# Side-chain replacements in a minibinder against a Bradyrhizobium DUF4167 protein

The surface covered by the binder was a largely helical face of a DUF4167 domain-containing protein from Bradyrhizobium, where aromatic and aliphatic side chains lay among charged and polar ones. The 72-residue minibinder rested its first two helices against this face.

Target sequence: MGIERMHSAKYWRARAEEFRAKADNCEYPETRDALRSVAKNYDDLARSAEQIGRTAEARLVAEEYAKGYSRNSATR

Starting binder sequence: SMLREIRDIIHELRRVARANRGYPTYLRGIANRVSSFQRLVRSLKAWAGSQADVEEAEELLEMLADLKREVS

Each trial made one replacement in the template, meaning the best design up to that point. All structures and outcomes were computed predictions, and none was checked by experiment.

## Trial 1: W47H

For the W47H variant, the interface was predicted to bind better. Binder Trp47, in helix 2, had rested against Tyr28 in a target loop, and histidine kept that contact. A smaller ring may have suited this edge of the site, although the contacts alone did not explain the gain. His47 was carried forward.

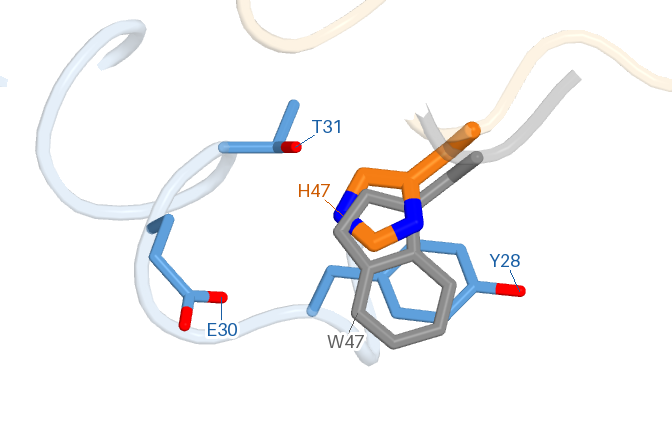
W47H near target Tyr28, Glu30 and Thr31, with the old side chain in gray, the new one in orange and target residues in blue. Dashes in these pictures mark polar contacts in a single prediction; the text follows the consensus of the predictions, so the two can differ.

## Trial 2: L40Y

The binding prediction for L40Y was a loss. Leu40, in binder helix 2, had nestled against target Ala34, Leu35 and Val38, whereas tyrosine met Thr31 and Leu35. Binder Met2 also lost target Leu35, and binder Ser43 lost its hydrogen bond to the target Thr31 backbone. The hydroxyl-bearing ring probably matched this nonpolar patch less well. The template kept Leu40.

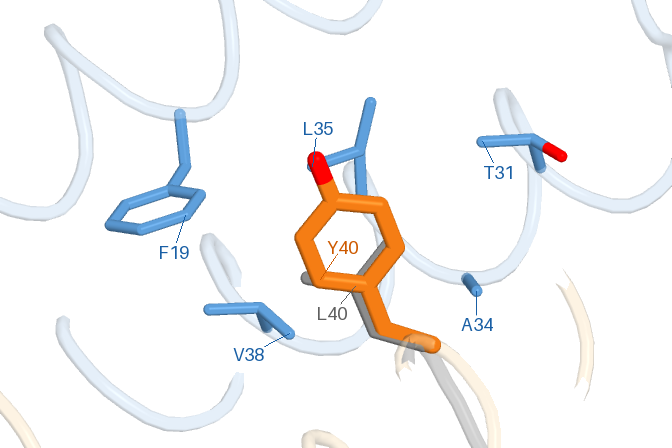
L40Y with target Phe19, Thr31, Ala34, Leu35 and Val38.

## Trial 3: L44Q

Predicted affinity after L44Q stood below that of the template. At this helix 2 position, both side chains only grazed target Thr31. Binder Leu13 and Ile30 gained contacts with target Trp12 and Leu45, respectively, but binder Ser43 lost its hydrogen bond to the Thr31 backbone. The cost may have been indirect, with a polar amide disturbing the binder's own packing. Leu44 was retained.

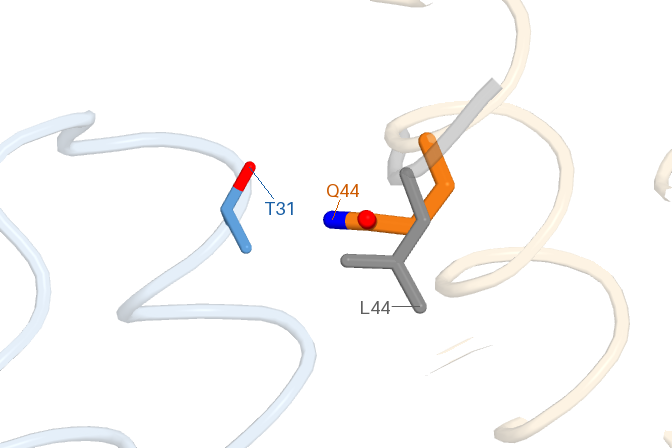
L44Q beside target Thr31.

## Trial 4: L40H

L40H yielded a binder expected to grip the target far less firmly than the template. The variant could not be placed reliably on the target, so its contacts were unknown. A polar imidazole was plausibly a poor substitute for leucine against the hydrocarbon side chains of target Ala34, Leu35 and Val38. The replacement was dropped.

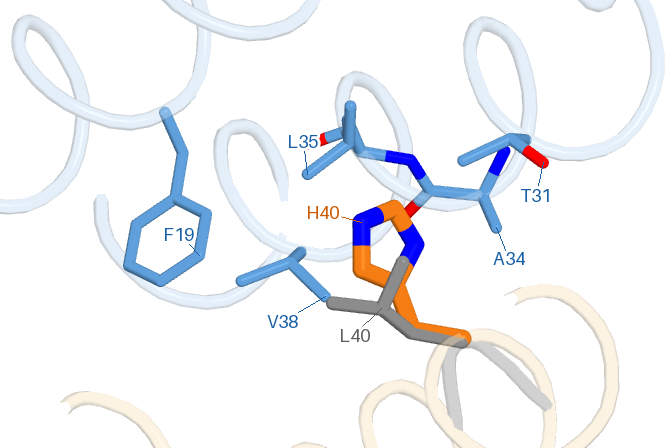
L40H laid onto the template's pose, with target Phe19, Thr31, Ala34, Leu35 and Val38.

## Trial 5: L40P

The model suggested that L40P left affinity lower than before. No dependable bound arrangement emerged to compare with leucine's packing against target Ala34, Leu35 and Val38. Proline lacks the backbone amide hydrogen used in helical hydrogen bonding, so it may have distorted helix 2 while also removing leucine's reach. The template was unchanged.

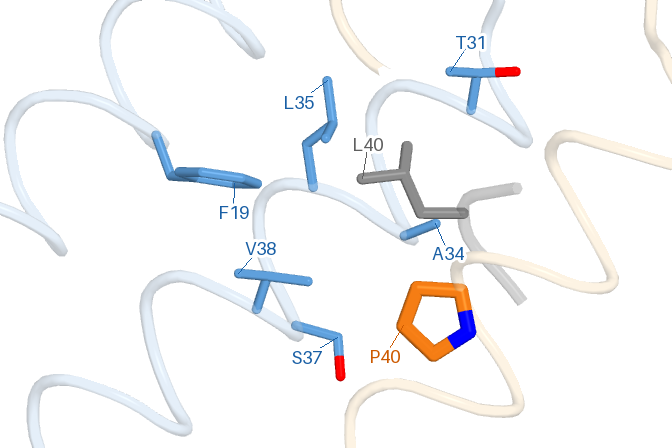
L40P with target Phe19, Thr31, Ala34, Leu35, Ser37 and Val38.

## Trial 6: I9L

The computed outcome of I9L for engagement of the target was essentially no change. Ile9, in binder helix 1, had lain against target Arg15 and Phe19, and leucine touched the same pair. These nonpolar isomers differ in where they branch, a distinction that apparently mattered little here. Ile9 stayed.

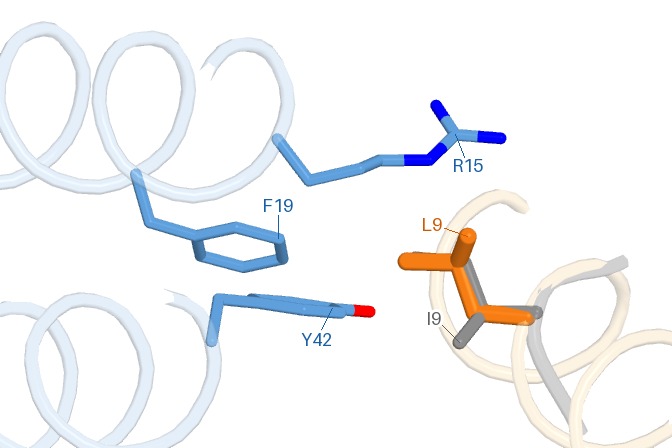
I9L near target Arg15, Phe19 and Tyr42.

## Trial 7: Y26L

For the Y26L variant, the interface was predicted to bind about as well as before. Tyr26, in binder helix 2, had contacted target Met6, Leu45 and Ile52 and hydrogen-bonded to Trp12; leucine kept only Leu45. Binder Asn20 and Tyr23 also lost target Met6, and binder Glu12 lost its hydrogen bond to target His7. The contacts did not explain why these losses cost so little. Tyr26 was retained.

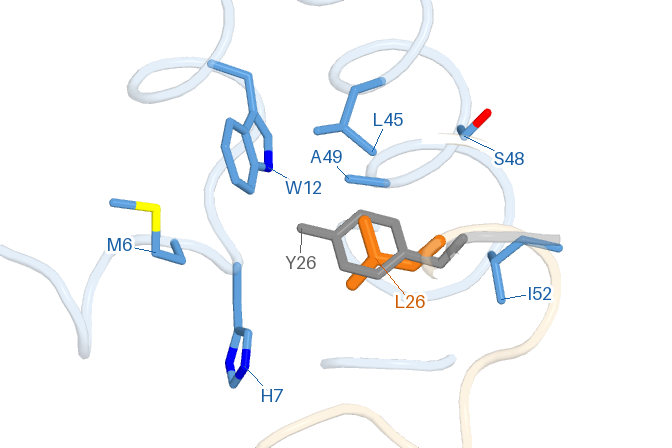
Y26L among target Met6, His7, Trp12, Leu45 and Ile52.

## Trial 8: H47L

The binding prediction for H47L was no appreciable change. Leucine leaned on target Tyr28 as histidine had, although binder Ser43 lost its hydrogen bond to the target Thr31 backbone. A medium-sized aliphatic group thus seemed able to stand in for the imidazole ring. The template kept His47.

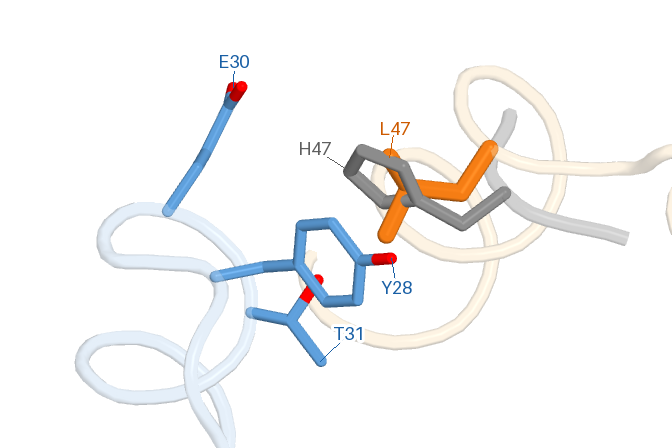
H47L beside target Tyr28, Glu30 and Thr31.

## Trial 9: H47Q

Modelled affinity after H47Q fell below that of the template. Glutamine preserved the contact with target Tyr28 and added a hydrogen bond to Thr31, while binder Ile9 lost target Arg15. A new hydrogen bond need not repay the cost of ordering a flexible amide and stripping away its water, which may be why glutamine fared worse than histidine or leucine. His47 remained.

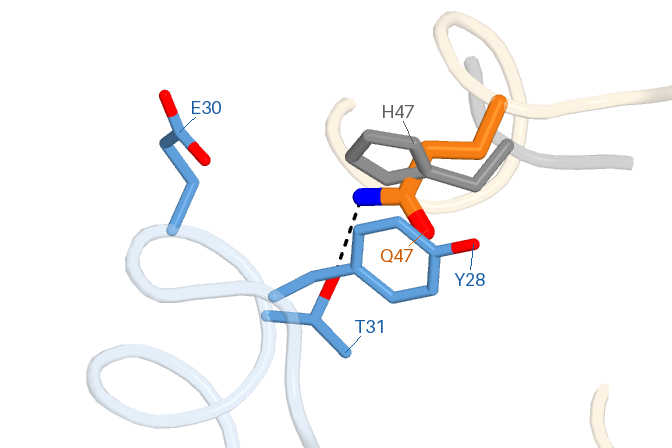
H47Q beside target Tyr28, Glu30 and Thr31.

## Trial 10: I9F

I9F produced a binder predicted to hold the target less firmly than the template. Phenylalanine met target Trp12 and Tyr42 in place of Arg15 and Phe19. Binder Tyr26 lost target Leu45, and binder Arg33 lost target Tyr42. Since leucine had been tolerated, the larger, rigid ring probably could not occupy the same space and unsettled its neighbours. Ile9 was kept.

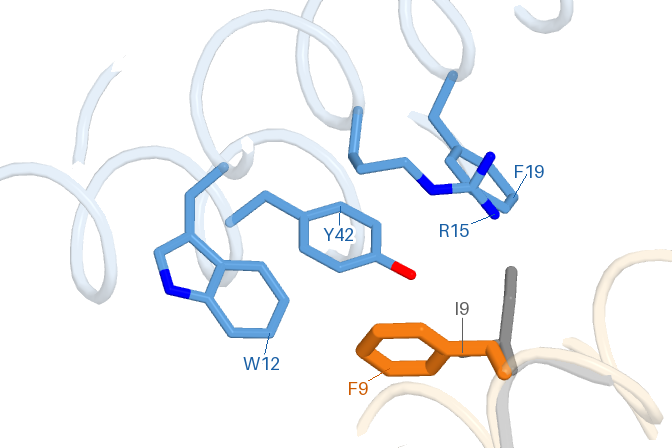
I9F among target Trp12, Arg15, Phe19 and Tyr42.

## Trial 11: E12D

The model suggested that E12D left affinity about where it was. Glu12, in binder helix 1, had hydrogen-bonded to His7 in a target loop. Aspartate maintained that bond and also packed against the histidine, so the carboxylate apparently served equally well on a shorter side chain. The template retained Glu12.

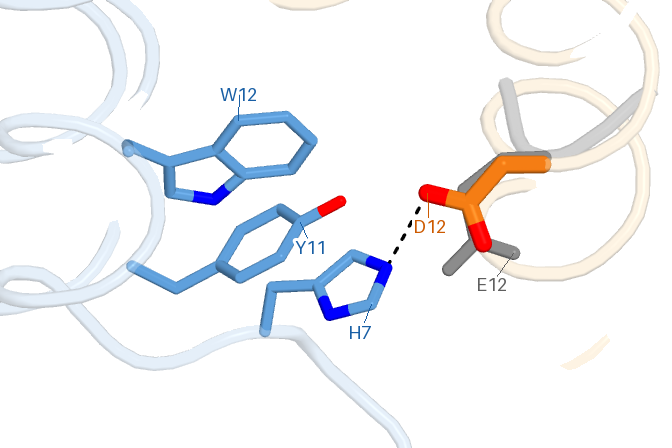
E12D near target His7, Tyr11 and Trp12.

## Trial 12: Y23M

The computed outcome of Y23M for engagement of the target was an improvement. Tyr23, in the loop between binder helices 1 and 2, had touched target Met6 and Ile52, whereas methionine found no consistent partner in this comparison. Binder Ile9, Asn20 and Tyr26 also lost contacts with target Arg15, Met6 and Leu45, respectively. These changes did not account for the gain, though a flexible side chain may have eased the loop's fit. Met23 joined His47 in the template.

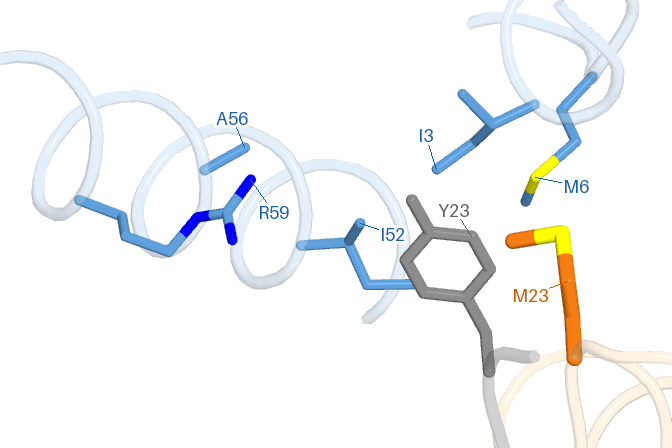
Y23M with target Ile3, Met6, Ile52, Ala56 and Arg59.

## Trial 13: R33L

For the R33L variant, the interface was predicted to bind far better. In the template, Arg33 of helix 2 had only brushed target Asn41 and Leu45, whereas leucine settled against Asn41 and Tyr42. Binder Glu12, Leu13 and Asn20 gained packing with target Tyr11, Trp12 and Met6, respectively.

Arginine is long, charged and costly to remove from water. A compact, helix-favoring hydrocarbon probably suited the surface around target Tyr42 better and may have let helix 1 seat more closely as well. Leu33 was carried forward with Met23 and His47.

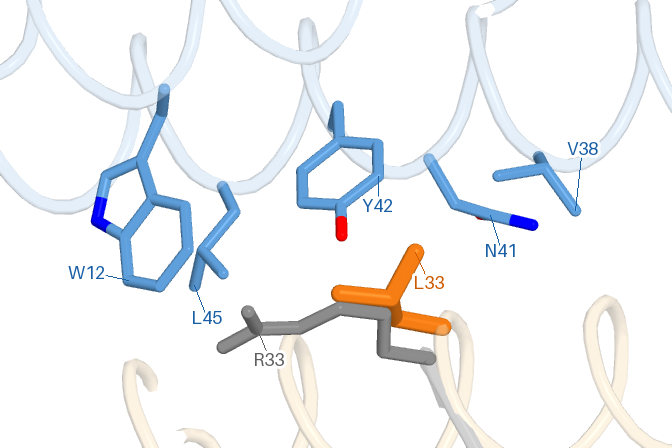
R33L among target Trp12, Val38, Asn41, Tyr42 and Leu45.

## Trial 14: S36V

The binding prediction for S36V was little or no change. Ser36, in binder helix 2, had touched target Ser37 and Val38 and hydrogen-bonded to Asn41; valine packed against each but could not form that bond. Binder Arg39 traded packing on target Asp33 for hydrogen bonds to its backbone and to Ser37, while binder Asn20 lost target Met6. Gains and losses may have cancelled. Ser36 stayed.

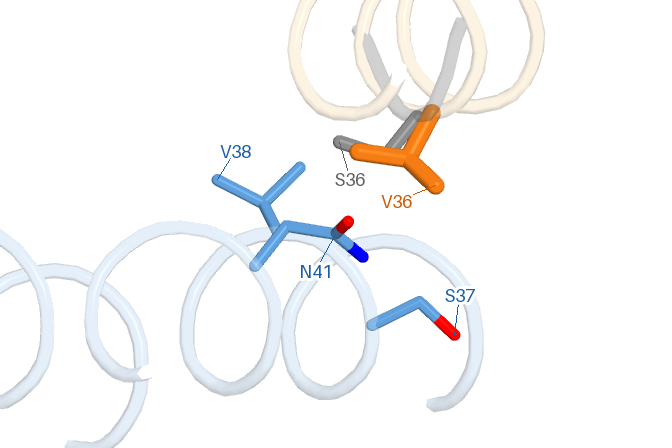
S36V beside target Ser37, Val38 and Asn41.

## Trial 15: I30V

Predicted affinity after I30V stood roughly level with that of the template. Both side chains reached target Leu45 from helix 2, and binder Met2 and Val16 picked up contacts with target Lys22 and Trp12, respectively. Isoleucine's extra carbon appeared dispensable, but removing it brought no advantage, and Ile30 remained.

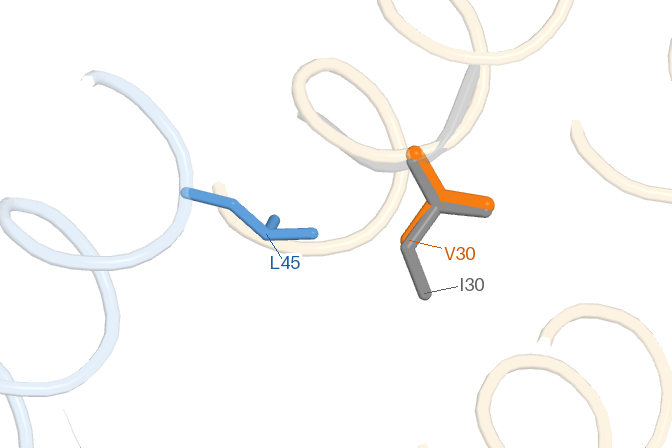
I30V beside target Leu45.

## Trial 16: L40W

L40W yielded a binder expected to grip the target about as firmly as the template. Tryptophan kept target Leu35 and exchanged Ala34 and Val38 for Phe19 and Lys22. Binder Met2 lost target Leu35, and binder Arg39 lost target Asp33. The broad, mostly nonpolar indole may have compensated through its new packing. Bulk alone therefore seemed an unlikely reason for the loss with tyrosine, although that trial had used an earlier template. Leu40 was retained.

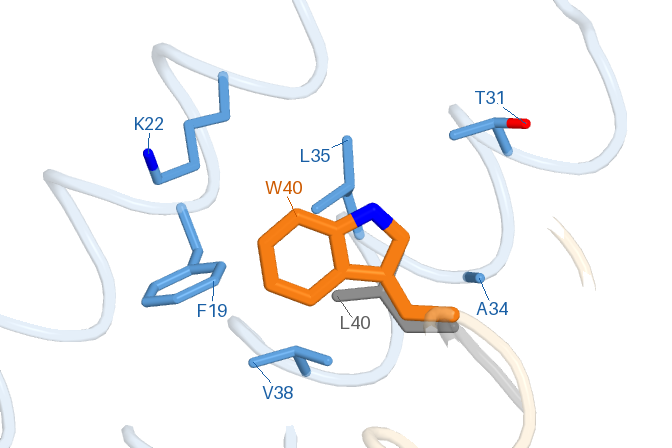
L40W with target Phe19, Lys22, Thr31, Ala34, Leu35 and Val38.

## What the target wants from a binder

The best design overall was Y23M/R33L/W47H, predicted to bind far better than the starting design.

Final binder sequence: SMLREIRDIIHELRRVARANRGMPTYLRGIANLVSSFQRLVRSLKAHAGSQADVEEAEELLEMLADLKREVS

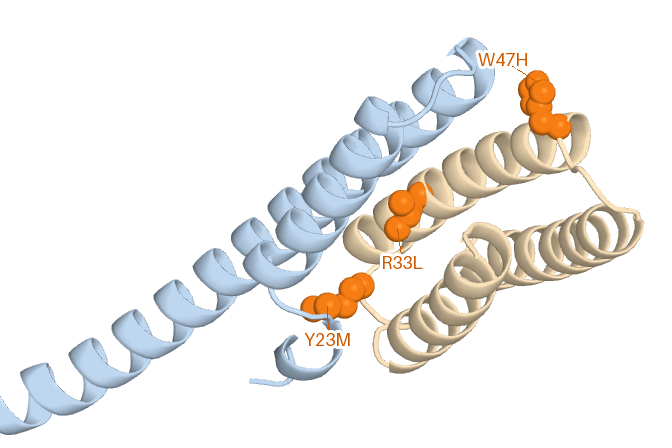
The final complex, with the target in pale blue, the binder in pale orange and the Y23M/R33L/W47H side chains as orange spheres.

In this confidently modelled complex, binder Leu33, Phe37 and Leu40 formed a nonpolar ridge over target Phe19, Ala34, Leu35, Val38 and Tyr42. Alongside it, binder Ile9 and Leu13 covered target Phe19 and Trp12, while binder Glu5 and Glu12 formed salt bridges with target Lys22 and Arg15. Binder His47 met target Tyr28 at one end of the site, and at the other, Tyr26 and, in this final model, Met23 touched target Met6. Binder Glu5, Leu13 and Phe37 were never replaced, so their importance was inferred from structure alone.

The predictions favored leucine over arginine at binder position 33, the largest single gain. They also favored a substantial hydrophobic side chain at 40 (leucine or tryptophan), an aliphatic one at 9, histidine or leucine at 47, and methionine over tyrosine at 23. Positions 12, 26, 30 and 36 tolerated the replacements tried. The predictions weighed against tyrosine, proline and especially histidine at 40, phenylalanine at 9, glutamine at 44, and glutamine or tryptophan at 47.